Interface mutations in a minibinder against a serine/threonine protein phosphatase

The starting design was a 67-residue minibinder, modelled with its second helix lying across the strands of a serine/threonine protein phosphatase.

Target sequence: MQEAKNTARSLVRLGYDGLVYKTFRGHMAKERFEHEVRVLNYLQKQGCTFVPRVVETIPEDLFLVTTNCGKRVERLTEDKLRQIYAELEQYGVRHEDPYTRNVTYDLKLGRFCLIDFEFATILEQPDIGPPPPPPDPADQGPRGW

Starting design: QPPPPSKDPILQALRARQAEAAARGEYNRAYDPDDPAEINELFAKVFLRRGLLTREEYDAIIAYLYQ

The binder's Phe43 rested against target Leu11, Arg13, Tyr21, Thr23 and Phe63, and binder residues Ile39, Leu42, Val46, Phe47 and Leu52 extended the packing. Salt bridges joined the binder's Lys45, Arg49 and Arg50 to an acidic rim formed by target Asp17, Glu56 and Asp61. Target Arg13 was held by the binder's Asp35, Asn40 and Ala30 backbone. All structures and binding outcomes described here were computed rather than measured.

N28H was predicted to be strongly unfavorable for binding. The binder's loop residue Asn28 had only grazed target Leu14, and the histidine variant could not be placed reliably on the target. So light an original contact did not explain the loss, and the starting design was kept.

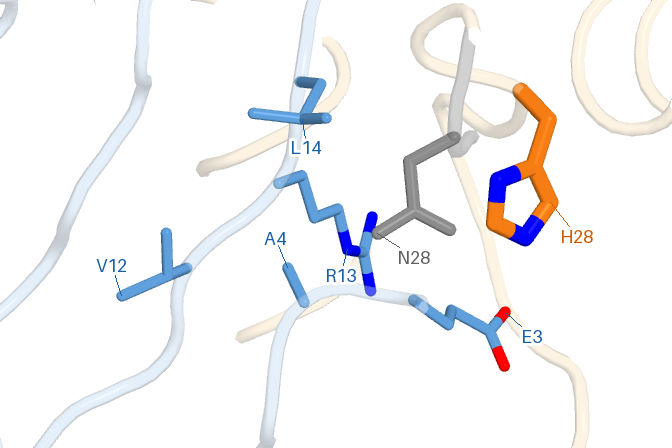
N28H laid onto the earlier design's pose, with the old side chain in gray, the new one in orange and target residues, including Arg13 and Leu14, in blue. Each close-up shows one of several predicted models, with close polar atoms joined by dashes; a bond that most other predictions lack is treated as absent in the text.

With L52E, predicted binding suffered badly. The binder's Leu52, in the loop after the second helix, had packed against target Gly15, Asp17 and Tyr21, whereas the variant found no dependable binding position. A carboxylate here probably sacrificed nonpolar packing and brought a like charge close to target Asp17. Leucine was retained.

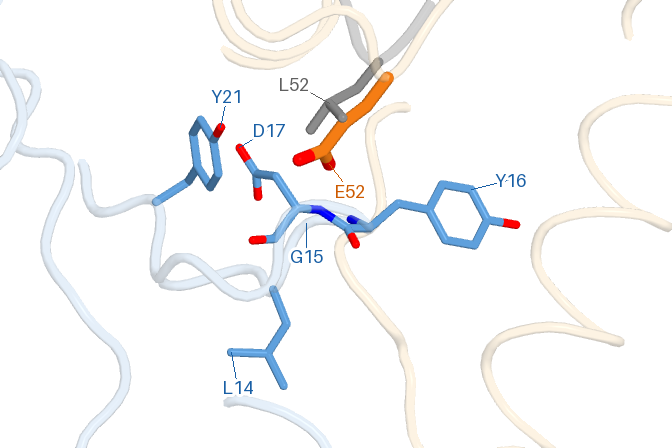
L52E laid onto the earlier design's pose, near target Gly15, Asp17 and Tyr21.

The computed outcome for Q18E with N28H, relative to the starting design, was a gain. In the binder's first helix, Gln18 had brushed target Tyr16, while Glu18 made no lasting contact. The binder's His28 now packed against target Leu14, plausibly because its ring offered more surface than asparagine. Since N28H alone had fared poorly, Q18E made the difference in that background, although the contacts did not show how. This variant became the best design so far.

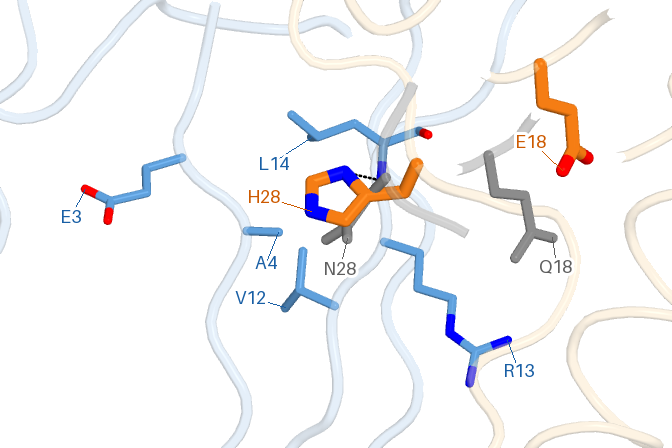
N28H and Q18E, with target Val12, Arg13 and Leu14 among the residues shown.

G25Y with E26R was unfavorable for modelled binding. Both binder loop positions exchanged target Met1 for Tyr16, position 25 touching lightly and position 26 packing more fully. The binder's His28 also lost its packing on target Leu14, which may have outweighed the new contacts. Neither mutation was kept.

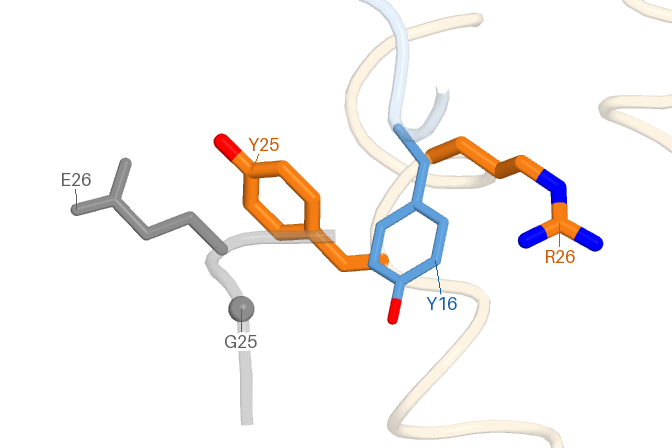
E26R and G25Y beside target Tyr16, with the old binder laid onto the new pose.

When D35E and I39E were combined, predicted binding improved. The binder's Asp35 had formed a salt bridge with target Arg13; the longer Glu35 instead paired with target Arg25, hydrogen-bonded to Asn6 and packed on Leu11. In the second helix, Glu39 preserved isoleucine's packing on target Leu11 and Arg25 and added a salt bridge to the latter. Binder Leu42 lost contact with target Thr23. Better charge pairing around target Arg25 may have helped, but neither mutation could be credited alone. Both were carried forward.

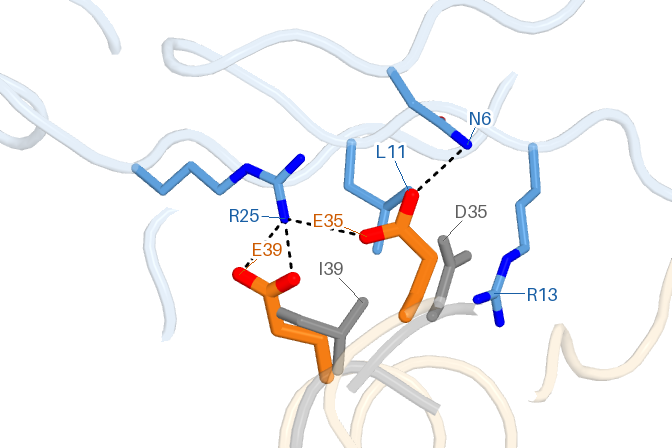
D35E and I39E with target Asn6, Leu11, Arg13 and Arg25.

Against the best design so far, the predicted result of R29E with F43Q was a large loss. The binder's Arg29 had only skimmed target Arg13 and Leu14, but Phe43 had lain across target Leu11, Arg13, Tyr21, Lys22, Thr23 and Phe63. The variant gave no trustworthy complex and was dropped. Replacing the central aromatic ring with a polar amide seemed the likelier cause, though the charge reversal could also have mattered.

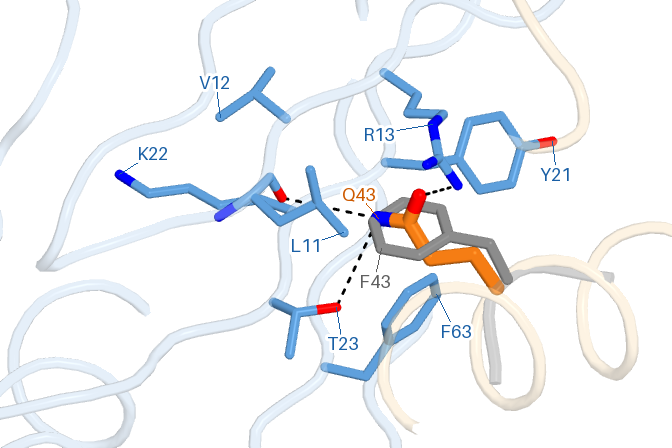
F43Q among target residues including Leu11, Arg13, Tyr21 and Phe63.

A30Q with F47Y was computed to be unfavorable for binding. The backbone hydrogen bond from binder Ala30 to target Arg13 gave way to packing of Gln30 on target Tyr16. Binder Tyr47 met target Tyr21 as phenylalanine had, and binder Glu18 gained a backbone hydrogen bond with target Tyr16. These new contacts apparently did not compensate for the lost bond or the added hydroxyl, and the pair was set aside.

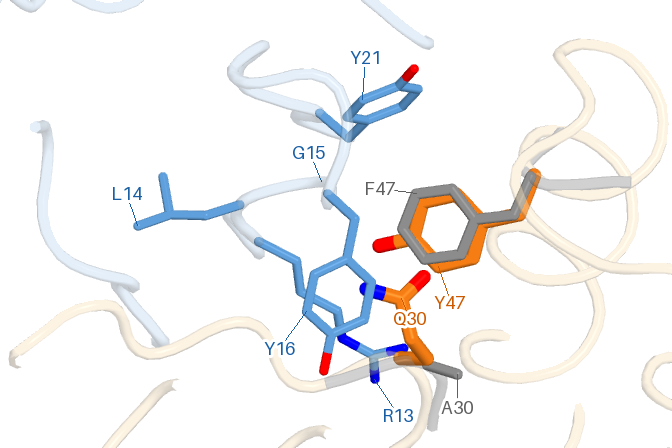
F47Y and A30Q with target Arg13, Tyr16 and Tyr21.

In the case of F43L, modelled binding suffered severely. Leucine still reached target Arg13 and Tyr21, but no longer Leu11, Lys22, Thr23 or Phe63. The hydrogen bonds from binder His28 to the target Leu14 backbone and from binder Ala30 to target Arg13 disappeared, as did packing of binder Leu52 on target Tyr21. The binder's Glu18 and Ala30 gained contacts with target Tyr16. The broad phenyl ring thus appeared to seat the surrounding interface, and it was retained.

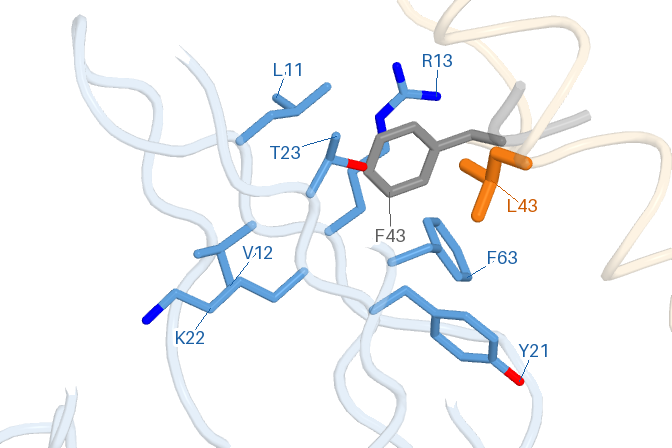
F43L with target Leu11, Arg13, Tyr21, Lys22, Thr23 and Phe63.

The expected outcome for R29Q with P36Y, compared with the best design so far, was a large loss of binding. Binder position 29 gave up its faint contact with target Arg13 and Leu14. Binder Tyr36 packed on target Leu11, where proline had merely grazed Arg25. Meanwhile, binder Glu35 left target Leu11, and binder His28 lost its hydrogen bond to target Leu14 and its packing on Tyr16. The bulky tyrosine or the removal of a rigid proline may have rearranged the loop, but R29Q could not be excluded. Both were discarded.

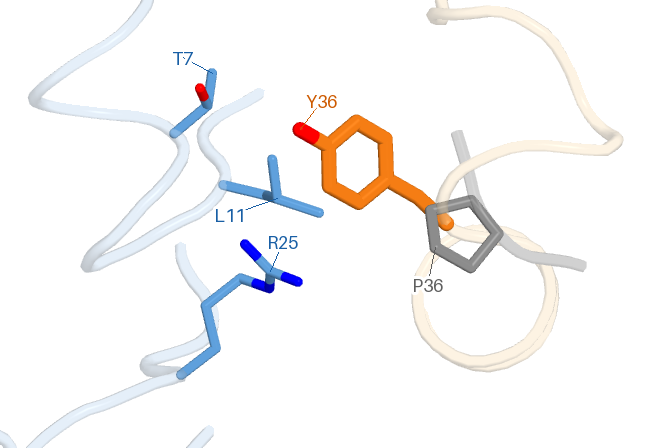
P36Y with target Thr7, Leu11 and Arg25.

F47L was predicted to be highly unfavorable for binding. Leucine still packed on target Tyr21, so the damage seemed to be indirect. Binder His28 and Ala30 lost their hydrogen bonds to target Leu14 and Arg13, and binder Phe43 came away from target Leu11, although binder Glu39 gained a backbone hydrogen bond with target Arg13. The phenylalanine at position 47, which was kept, may have helped to align the helix and loop.

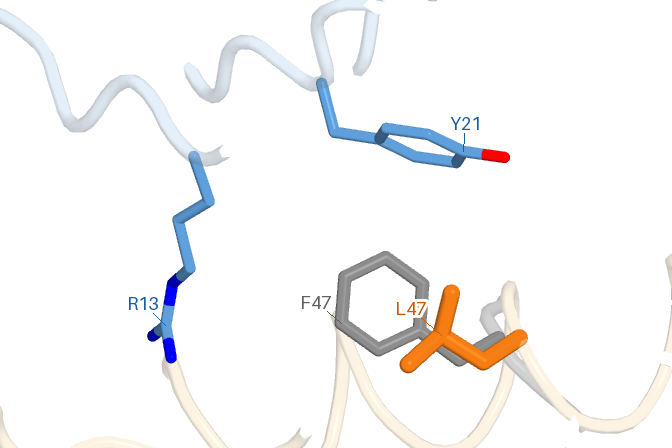
F47L with target Arg13 and Tyr21.

With the reversions E18Q and E35D, computed binding suffered greatly. Binder Gln18 packed on and hydrogen-bonded to target Tyr16, which glutamate had hardly reached. Binder Asp35 kept the contacts with target Asn6 and Leu11 but switched its salt bridge from Arg25 to Arg13. Binder Phe47 gained contact with target Gly15, while binder His28 lost its bond to target Leu14. The shorter acid may have shifted the loop, though the two effects were not separated. Both glutamates stayed.

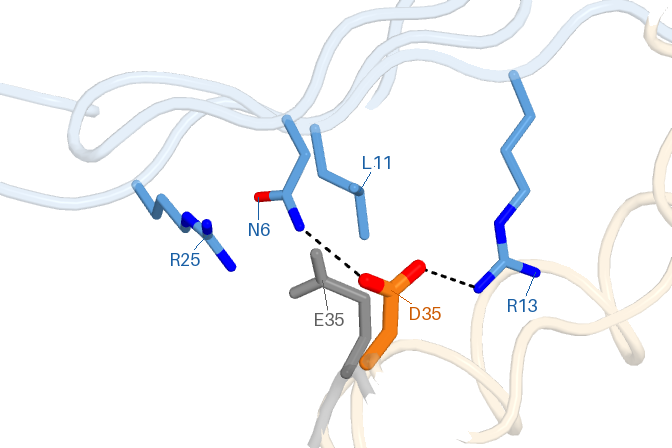
E35D with target Asn6, Leu11, Arg13 and Arg25.

Relative to the best design so far, E18Q with L42Y gave a large predicted loss. Binder Glu18 had lightly touched target Tyr16, and binder Leu42 had packed against target Asp61 and Phe63. No reliable arrangement emerged for the variant, which was not pursued. Tyrosine may have been too bulky for this helix position, but the reversion at position 18 could also have contributed.

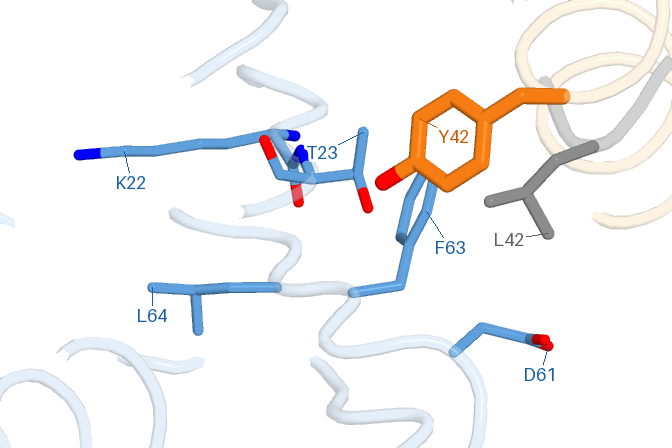
L42Y laid onto the earlier design's pose, near target Thr23, Asp61 and Phe63.

D32S with E39D was unfavorable for predicted binding. Binder Ser32 kept a marginal contact with target Arg13 but not Asn6. The shorter Asp39 retained packing on target Leu11 and the salt bridge with Arg25, but stopped packing against that arginine. Binder Glu35 moved from target Leu11 and Arg25 to Arg13, and binder His28 lost its bond to target Leu14. These loop changes may have outweighed new packing of binder Leu42 and Phe43 on target Thr23 and Val12, respectively. The pair was dropped.

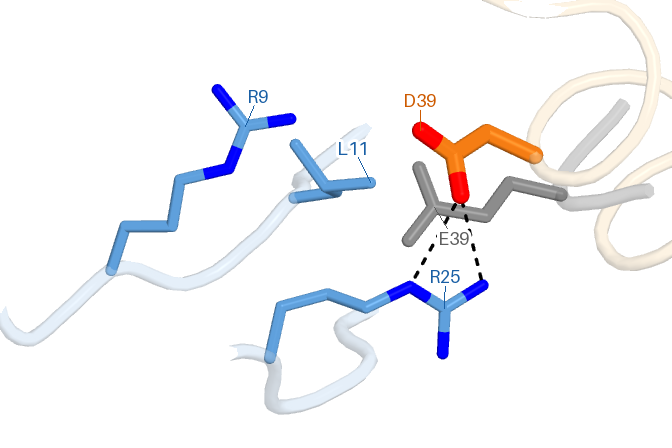
E39D with target Arg9, Leu11 and Arg25.

For R29Q with L42H, modelled binding suffered heavily. Binder Gln29 skimmed target Arg13 and Leu14 as arginine had, and binder His42 kept leucine's contacts with target Asp61 and Phe63, so the contacts did not explain the result. A polar imidazole may have suited that packing site less well, or Arg29 may have supported the binder's own loop. Neither mutation was adopted.

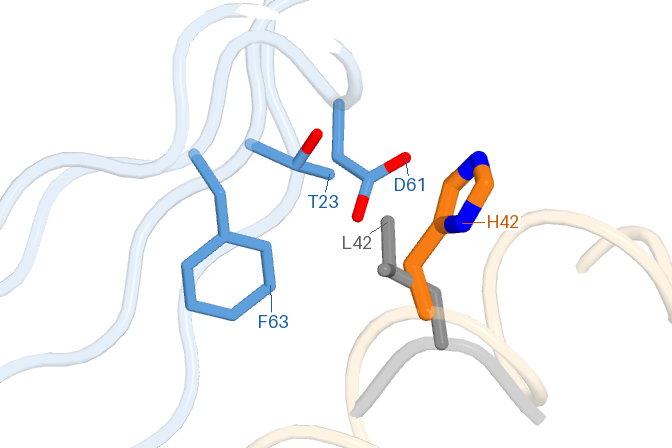
L42H with target Thr23, Asp61 and Phe63.

The predicted outcome for E39T, with the best design so far as the reference, was a gain. Binder Glu39 had packed on target Leu11 and Arg25 and formed a salt bridge with the arginine, whereas Thr39 only brushed target Leu11 and Thr23. The contacts offered no direct explanation. With binder Glu35 already paired to target Arg25, a second nearby acid may have cost more in repulsion or desolvation than it returned. Thr39 was carried forward.

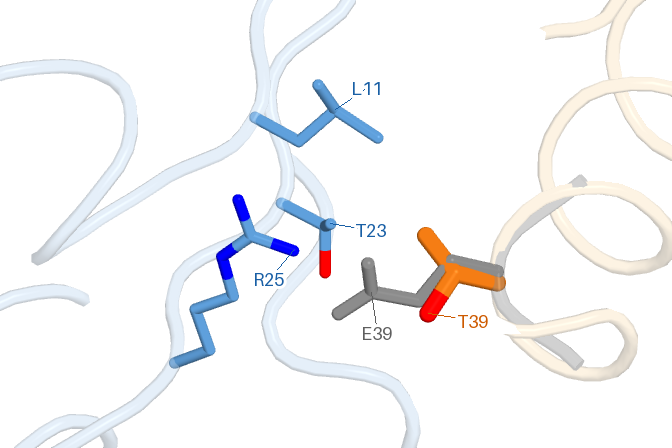
E39T with target Leu11, Thr23 and Arg25.

F43V with L52Y was computed to be very unfavorable for binding. Binder Phe43 had covered the target's strands from Leu11 across to Phe63, and binder Leu52 had rested on target Asp17 and Tyr21. The variant could not be positioned with confidence and was rejected. Valine, small and poorly suited to helices, probably could not replace the ring, while tyrosine may have crowded the edge of the site.

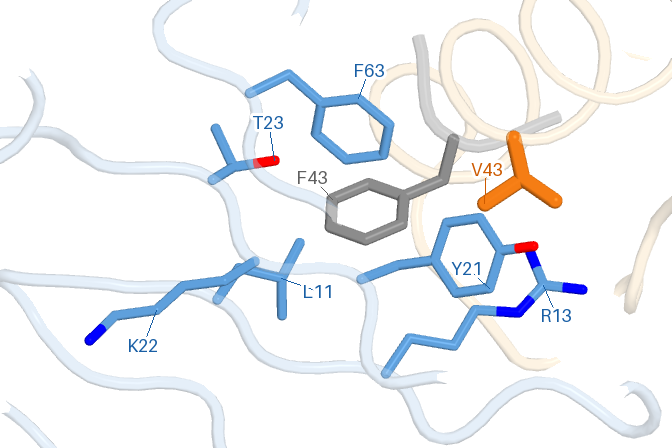
F43V with target Leu11, Arg13, Tyr21 and Phe63.

When L42R accompanied F43L, predicted binding suffered sharply. These neighboring binder residues had both packed on target Phe63, with Leu42 also meeting target Asp61, and the variant yielded no credible binding position. F43L had already been damaging alone, and an arginine near the target's aspartate evidently did not rescue it. The best design so far was unchanged.

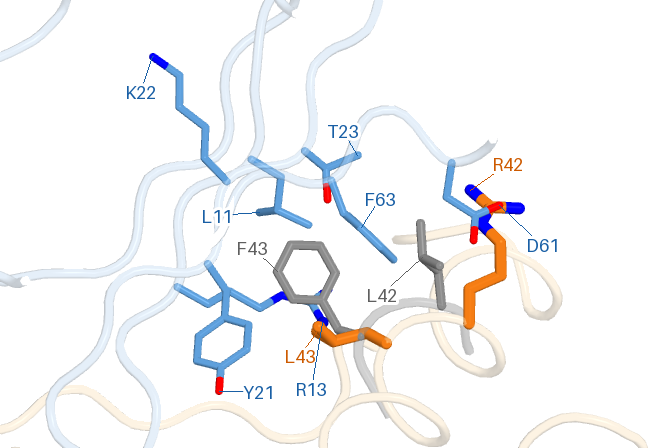
F43L and L42R with target Tyr21, Thr23, Asp61 and Phe63.

Set against the best design so far, R29W produced a large computed loss. Binder Arg29 had grazed target Arg13 and Leu14, and tryptophan grazed only the former. Binder Ala21 and Tyr27 gained packing on target Tyr16, with Tyr27 also meeting target Gly15. However, binder His28 lost its bond to target Leu14 and its packing on Tyr16, and binder Phe43 left target Lys22. The large indole probably reshaped the loop, and arginine was retained.

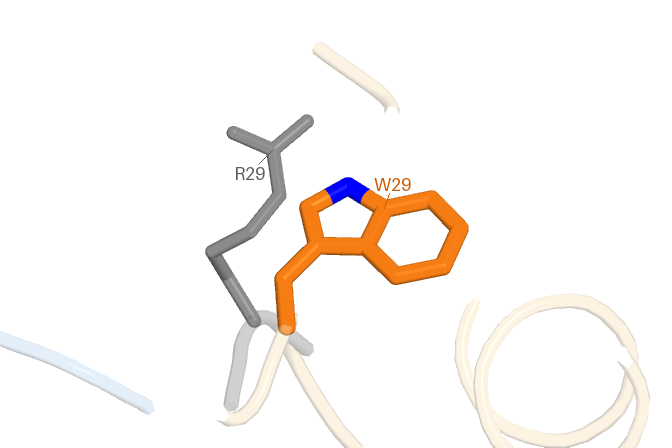
R29W, with no target residue close enough to be drawn.

The best design overall carried Q18E, N28H, D35E and I39T relative to the start. It was predicted to bind far better than the starting design, and its interface was modelled with confidence.

Final design: QPPPPSKDPILQALRAREAEAAARGEYHRAYDPDEPAETNELFAKVFLRRGLLTREEYDAIIAYLYQ

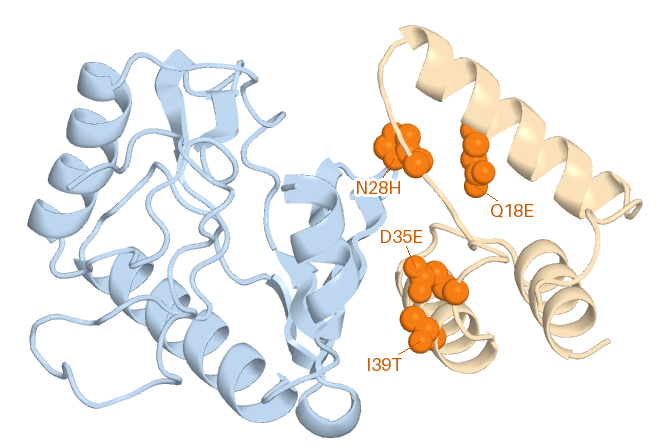
The final complex, with the target in pale blue, the binder in pale orange and the side chains that differ from the start as orange spheres.

Overall, the predictions favored a nonpolar helix face over the target's strands, centered on target Tyr21 and Phe63. Phenylalanine was preferred at binder positions 43 and 47, where even leucine was costly, with aliphatic Leu42, Val46 and Leu52 around them. At the rim, binder Arg49 and Arg50 paired with target Glu56, Arg50 also engaged target Asp17 and Tyr21, and binder Asn40 hydrogen-bonded to target Arg13, although these positions and Val46 were never varied.

In the binder's loop, the predictions favored His28 bonded to the target Leu14 backbone, provided that Glu18 accompanied it, and a small Ala30 whose backbone met target Arg13. They also favored binder Glu35 paired with target Arg25, and a small, neutral threonine over a second acid at position 39. Changes to avoid were smaller side chains at 43 or 47, an acid at 52 and tryptophan at 29. Polar or bulky residues at 42 also fared poorly, though only paired mutations tested them. Extra contacts with target Tyr16 did not improve predicted binding when the loop lost its hold on target Arg13 or Leu14.